Mutating a minibinder against endolysin

Endolysin target: METSNNGINLIKSFESLSLKAYPDPKTGGKPYTIGWGTTVYPSGMPVKATDVCTAVQAESYLKHDLARFEDDVMKAVRVPLSQYQFDALVSFFYNLGYSKVKDSTMLKMLNAGNYSGAADQLLRWVSPGSAVEKGLRRRREAERKLFLSC

Starting binder: QRRARRLARERVRFIRKSIEEKGLTLKGAYRRWYSIYANRDDFNEEFNADLHRLFYKEIKAAFGDDFDFDDQ

Backbone model:
Amino acid sequence: METSNNGINLIKSFESLSLKAYPDPKTGGKPYTIGWGTTVYPSGMPVKATDVCTAVQAESYLKHDLARFEDDVMKAVRVPLSQYQFDALVSFFYNLGYSKVKDSTMLKMLNAGNYSGAADQLLRWVSPGSAVEKGLRRRREAERKLFLSC
Amino acid sequence: QRRARRLARERVRFIRKSIEEKGLTLKGAYRRWYSIYANRDDFNEEFNADLHRLFYKEIKAAFGDDFDFDDQ
């Protein structure tokens, strides 16, 4: 399965676009990032400090970047997914990384056939009490809504 | 150095405001700041290193252990 425009637009709505490369906030340099969050181009080459791109290129890079997360979703989920459900989970895995969610109650419920319980479990992933909780809650709610759209 | 600290705090305030008002992720808010202001803050190598170090210090103070740009 590949992420549809519904999933792409969901991810974009909680990210922002940079047409110019920018340094990593931890290092002040490498890895450089461009577009919607790309650090390595589809060619395998790293983003360089002086690179620029177009909006069309940035979306192409995002779609390529999602391939790993799409694969992670397909390997982690052992029950059927609609396109809506797949898109929502790709956004979720993209934001958190598979290593954080692999032992989640969300995946346990989903793989037991409890789709609605899994959707509700997304709302637990909001870093409670943190400065980023409000933004994460908005994202989880949007992911849950998309998951339930079928 | 005082100027670098002021700019670092301005970045953190912008990032916090973007999260609160627009619902962006931390990475998304940082990217938005860069897309708008990067050309303004292109200083010499030594100043940029100080600005980065002070920025990272300020963002950890503001966001604590939840500050991790490696989270997707």

All structures and effects described here came from computer predictions, and none was measured.

The first variant combined Lys27 to Arg with Tyr34 to Leu, and the predicted call was reduced binding. The binder could no longer be placed reliably on the target. Its Lys27 had made no lasting contact, whereas its Tyr34 had rested against target Tyr22 and Pro23. Leucine may have been a poor substitute for a flat ring there, though the two mutations were not separated.

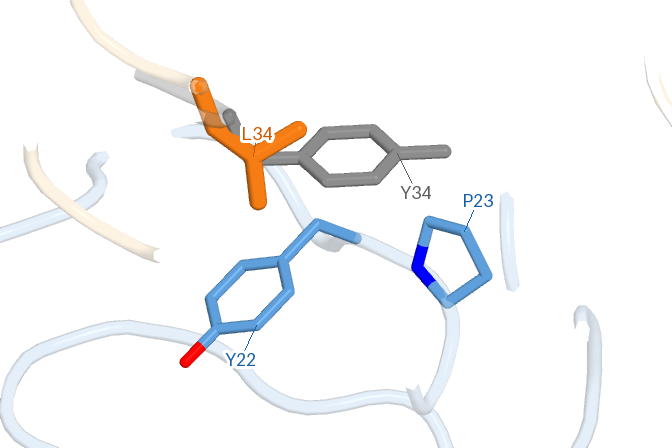
Tyr34 to Leu beside target Tyr22 and Pro23, with the old side chain gray, the new one orange and target residues blue. Each close-up shows one of several predicted models, with close polar atoms joined by dashes; the text follows the consensus of the predictions, so the two can differ.

For Leu24 to Phe, the computed call was worse. This loop leucine had fitted against target Phe14 and Glu15, and the variant had no dependable binding mode. A larger, stiffer ring probably did not fit the same space.

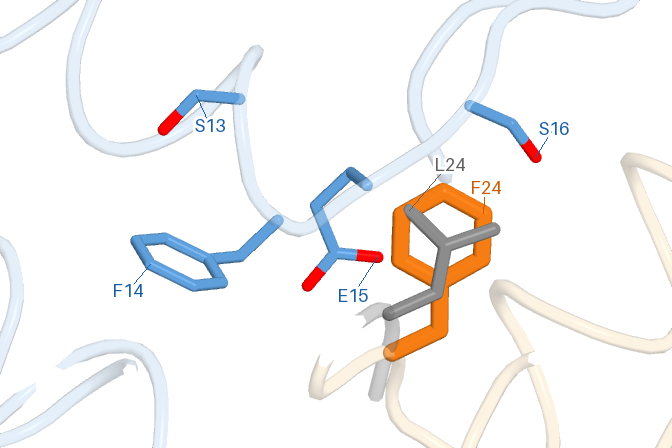
Leu24 to Phe, with target Ser13, Phe14, Glu15 and Ser16.

Ala62 to Asp and Asp71 to Gln were evaluated together, and the prediction was neutral. Binder position 62 lost a faint contact with target Ala131, while position 71 exchanged its salt bridge to target Lys100 for a hydrogen bond. That charge pair seemed dispensable, and the starting binder remained the working design.

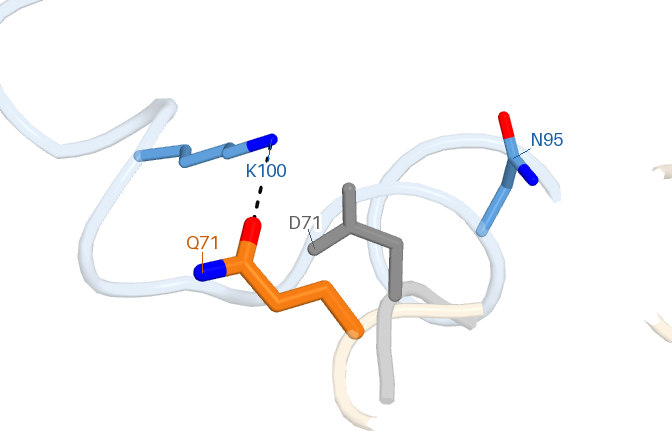
Asp71 to Gln, with target Asn95 and Lys100.

Arg16 to Val, Glu20 to Asn and Ser35 to Asn, compared with the working design, were predicted to enhance affinity greatly. In the binder's first helix, Arg16 and Glu20 had only grazed the target. Val16 now sat against target Ala131 and Val132, while Asn20 lay against target Lys134 and hydrogen-bonded to the backbone of Ala131 and Gly135, with its own backbone bonding to Arg138. Shorter side chains plausibly let the two helices approach more closely.

In the binder's second helix, Ser35 had simply leaned on target Ser18, whereas Asn35 hydrogen-bonded to it and to the backbone of target Leu17. Binder Ala62 also gained a backbone bond to target Ala131, although binder Arg32 lost one to target Ser16. No single mutation could be credited, and all three entered the working design.

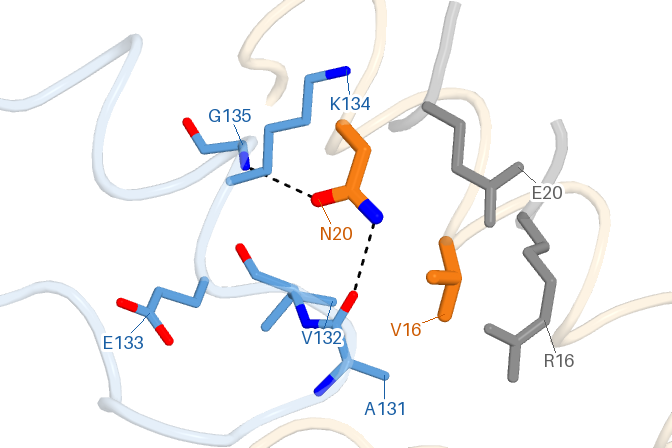
Glu20 to Asn and Arg16 to Val, with target Ala131 through Gly135.

With Glu21 to Trp and Gly23 to Lys, the complex was expected to form far less readily. No reliable placement was found. Binder Glu21 had lain just within reach of target Arg138, and the loop residue Gly23 had brushed target Phe14, Gly135, Arg138 and Arg139. A lysine there could have brought both crowding and repulsion from the arginines, but the bulky tryptophan might also have contributed.

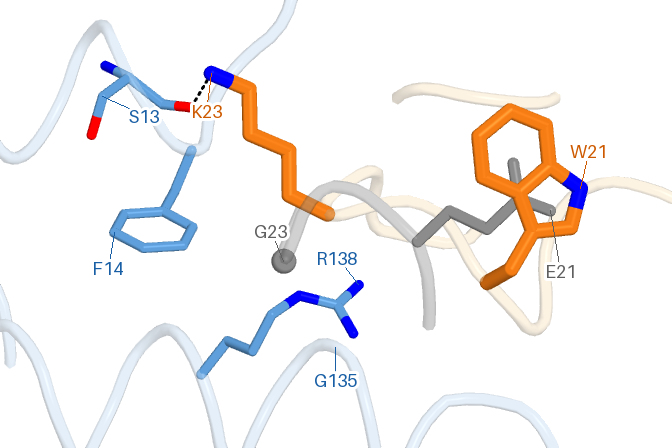
Gly23 to Lys and Glu21 to Trp, with target Ser13, Phe14, Gly135 and Arg138.

Leu24 to Phe was then examined in the updated working design, and the predicted call was sharply reduced binding. Leucine's contacts with target Phe14 and Glu15 again gave way to an uncertain complex. Seen in two backgrounds, this result suggested that the site needed leucine's size and shape as well as its hydrophobicity.

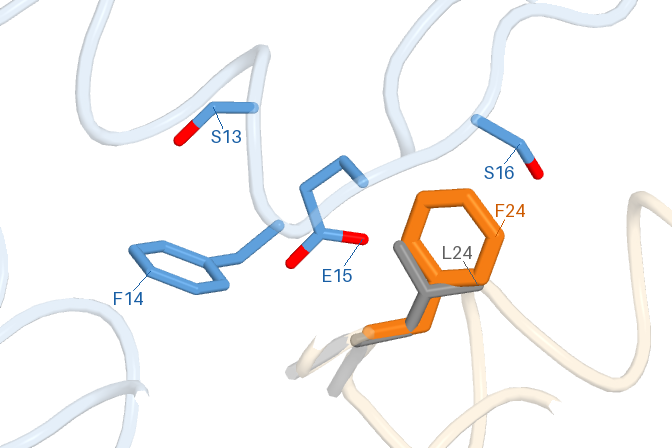
Leu24 to Phe, beside target Ser13 through Ser16.

For Phe47 to Tyr, Asp68 to Leu and Asp71 to Phe, the modelled call was much worse. Among these binder loop residues, Phe47 had rested on target Thr27 and Gly28, Asp68 had skimmed target Lys100, and Asp71 had formed a salt bridge with that lysine while touching target Leu96. Replacing two acids with greasy groups near a lysine may have been costly, as may the added hydroxyl. Without a trustworthy structure, the cause stayed open.

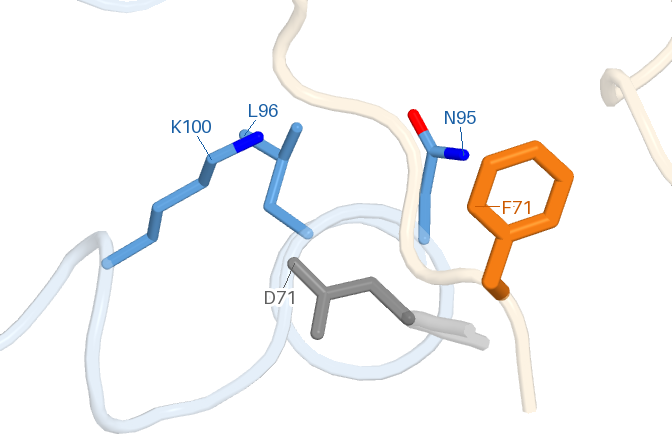
Asp71 to Phe, laid onto the earlier design's pose, with target Asn95, Leu96 and Lys100.

Gly23 to Asp, Lys27 to Ala and Tyr30 to Arg were assessed as a set, and the prediction was strongly unfavorable. The binder had no convincing position on the target. Its Gly23 and Lys27 had made only light contacts, but its Tyr30 had covered target Tyr22 and Pro25, a surface suited to an aromatic ring. Both charges had now fared badly at binder position 23, hinting at a need for glycine's small size or flexible backbone, although neither was tested alone.

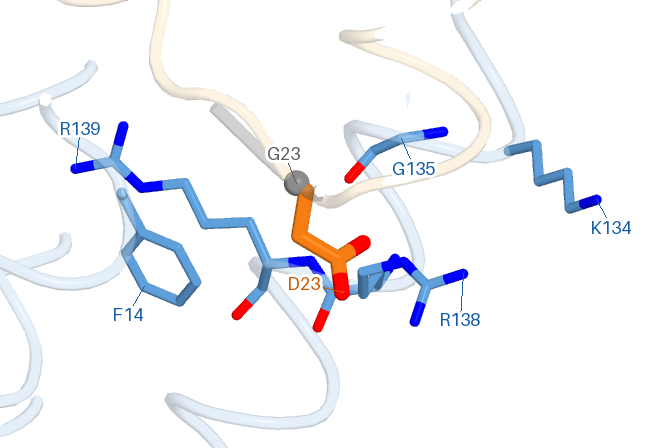
Gly23 to Asp, laid onto the earlier design's pose, with target Phe14, Lys134, Gly135, Arg138 and Arg139.

Thr25 to Ser with Phe63 to Tyr was predicted to raise affinity over the working design. Binder Ser25 kept threonine's backbone bond to target Phe14 and its hydrogen bond to target Glu15, while giving up the packing against both. Binder Tyr63 touched target Val132 just as phenylalanine had, and binder Arg31 gained a hydrogen bond to target Ser16. These small shifts did not clearly explain the gain. Both mutations were carried forward.

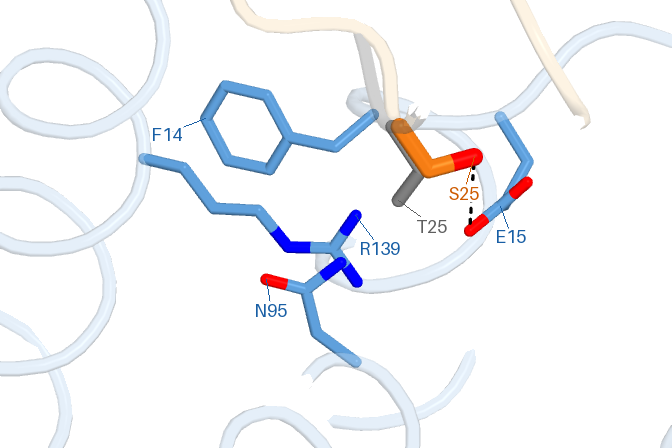
Thr25 to Ser, with target Phe14, Glu15, Asn95 and Arg139.

With Lys27 to Arg alone, the complex was expected to form about as readily. The binder's lysine had only skirted target Tyr22, and arginine made a salt bridge to target Asp24, perhaps too exposed to water to add much. The mutation was not kept, but it pointed to Tyr34 to Leu as the likelier problem in the first variant, albeit in a different background.

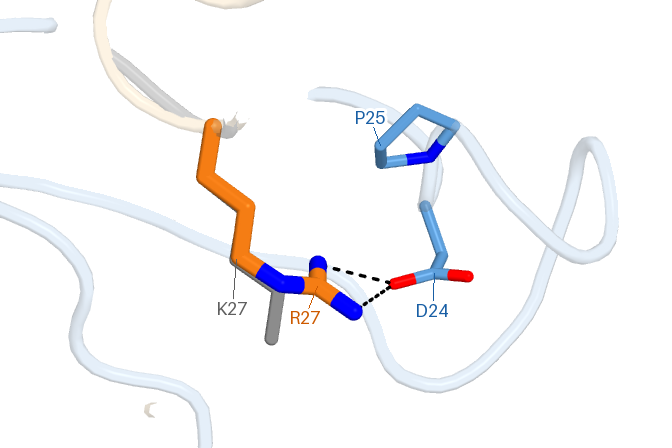
Lys27 to Arg, with target Asp24 and Pro25.

The next variant carried Asn20 to Asp, His52 to Gln and Asp71 to Ser, and the predicted call was weaker binding. Binder Asp20 still bonded to target Gly135 and Arg138, but lost the bond to the backbone of Ala131 and the packing on Lys134. Asparagine can donate a hydrogen bond to a backbone carbonyl, which a charged aspartate side chain cannot. Binder Gln52 lost histidine's bond to the backbone of target Pro25 and its packing on target Gly28, while position 71 made only glancing contacts before and after. Binder Val16 and Ile19 also lost some packing, so the blame could not be assigned to one mutation.

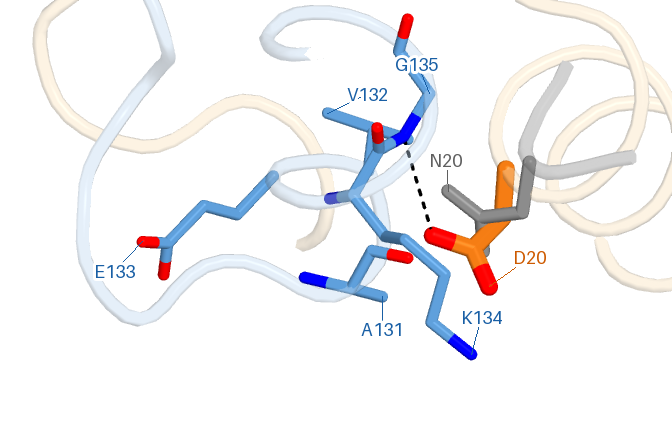
Asn20 to Asp, with target Ala131 through Gly135.

For Ser25 to Pro, the computed call was far worse. Proline still touched target Glu15, but the hydrogen bonds to that residue and to the backbone of target Phe14 were gone. Proline has neither a backbone NH nor a hydroxyl, both of which serine and threonine offered. The disturbance appeared to spread, since binder Gly28 lost its bond to target Ser16 and binder Ile19 left target Gly135.

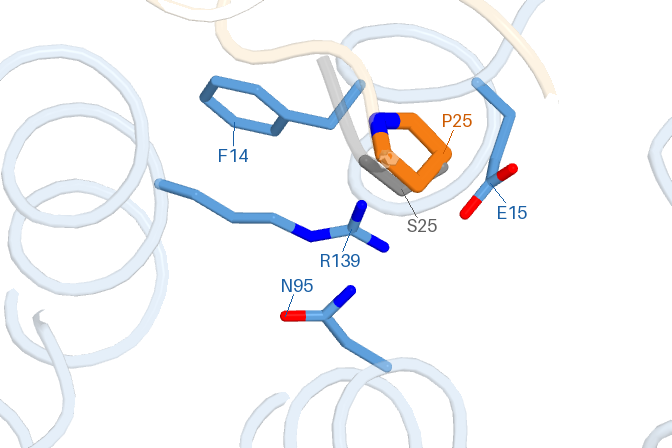
Ser25 to Pro, with target Phe14, Glu15, Asn95 and Arg139.

Ala62 to Leu was evaluated by itself, and the prediction was unfavorable. Alanine, in the binder's third helix, had made a backbone bond with target Ala131, whereas leucine only grazed target Ser130 and Ala131. Binder Asp70 also lost its salt bridge to target Lys26 and sat near the like-charged target Asp24. Extra bulk may have held the backbones apart. Aspartate had been tolerated at position 62, but before that backbone bond existed.

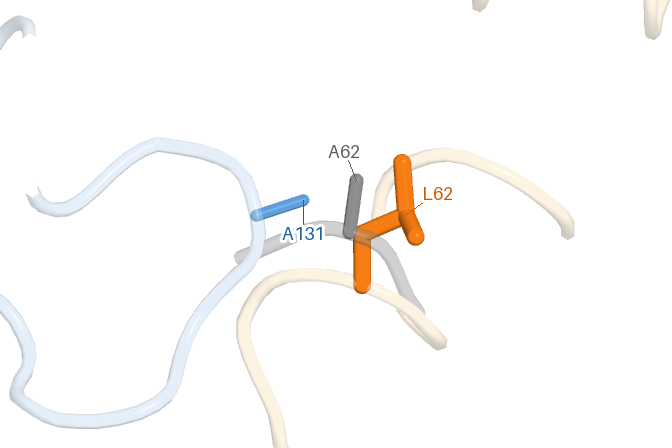
Ala62 to Leu, with target Ala131.

Asp70 to Glu, set against the working design, was predicted to preserve affinity. Both acids formed a salt bridge with target Lys26, suggesting that the binder's tail could absorb the extra length. Aspartate was retained.

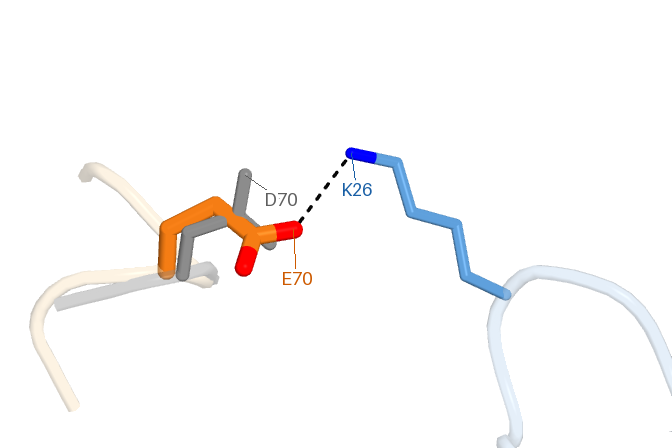
Asp70 to Glu, with target Lys26.

With Gly64 to Asn, the complex was expected to form more readily. The glycine, just past the binder's third helix, had made no lasting contact. Asparagine hydrogen-bonded to the backbone of target Pro128 and lay against target Ser130, while binder Asp66 gained a salt bridge to target Lys100 and a hydrogen bond to target Ser127. Asparagine tolerates many of the turn shapes that glycine adopts, so it may have added a contact while steadying the tail. It joined the working design.

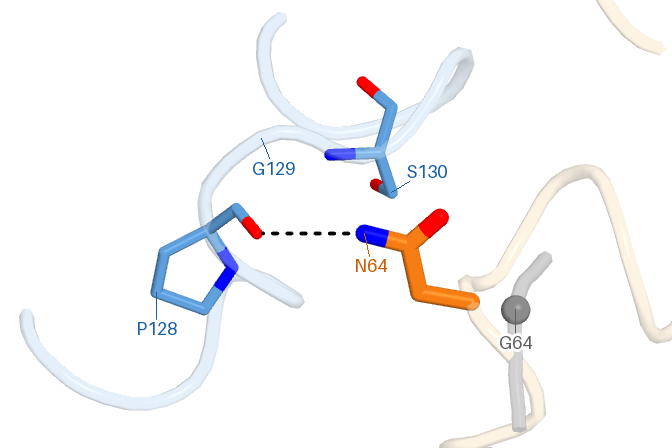
Gly64 to Asn, with target Pro128, Gly129 and Ser130.

Glu21 to Thr was also examined, and the predicted call was greatly reduced binding. The variant had no reliable placement, which glutamate's marginal contact with target Arg138 did not explain. Glutamate may have supported the binder's first helix or attracted the target's nearby positive charges, either of which could also fit the earlier tryptophan variant.

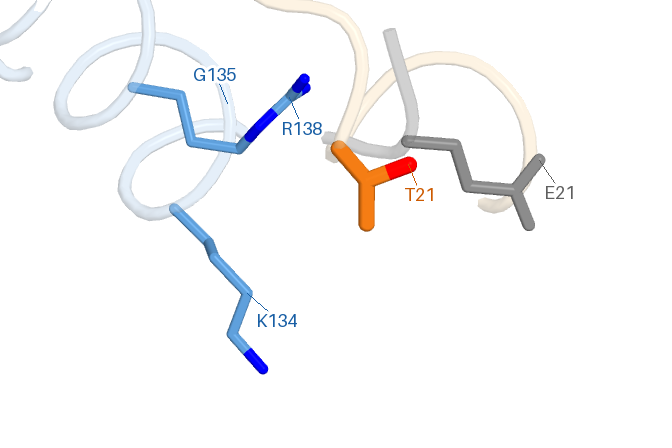
Glu21 to Thr, with target Lys134, Gly135 and Arg138.

The best design overall carried Arg16 to Val, Glu20 to Asn, Thr25 to Ser, Ser35 to Asn, Phe63 to Tyr and Gly64 to Asn. It had a confidently modelled interface and was predicted to bind far better than the starting binder.

Final binder: QRRARRLARERVRFIVKSINEKGLSLKGAYRRWYNIYANRDDFNEEFNADLHRLFYKEIKAAYNDDFDFDDQ

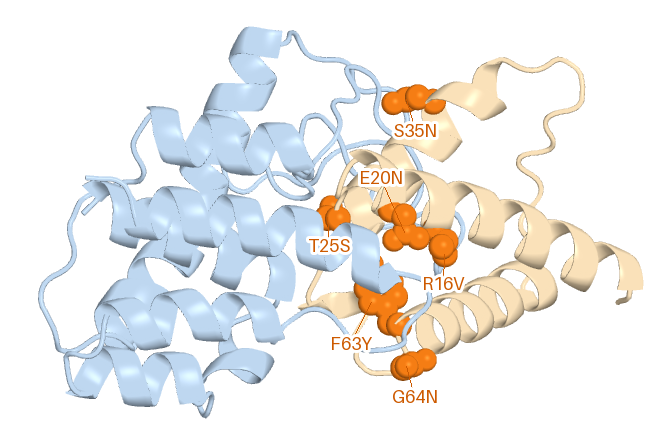
The final complex, with the target pale blue, the binder pale orange and side chains that differ from the start as orange spheres.

Along target Pro128 to Arg139, the predictions favored a close fit: hydrophobic packing from binder Val16, Ile19 and Tyr63, a small residue at 62, and asparagines at 20 and 64 to bond with the target's backbone. At target Phe14 to Ser18, they favored leucine at binder position 24, a small hydroxyl residue with a free backbone NH at 25, and an amide at 35. Binder Arg31, never mutated, paired with target Glu15 and bonded to Ser16, Tyr22 and Trp36. Target Tyr22 to Gly28 was covered by rings at binder positions 30, 34, 47 and 52, and acids at 66 and 70 met target Lys100 and Lys26.

The predictions argued against enlarging binder Leu24 or Ala62, placing proline at 25 or replacing Glu21. Less certainly, because those mutations came in groups, they disfavored replacing Gly23 or Asn20, altering the rings and making the tail greasy. An extra salt bridge at the edge of the interface brought no predicted gain.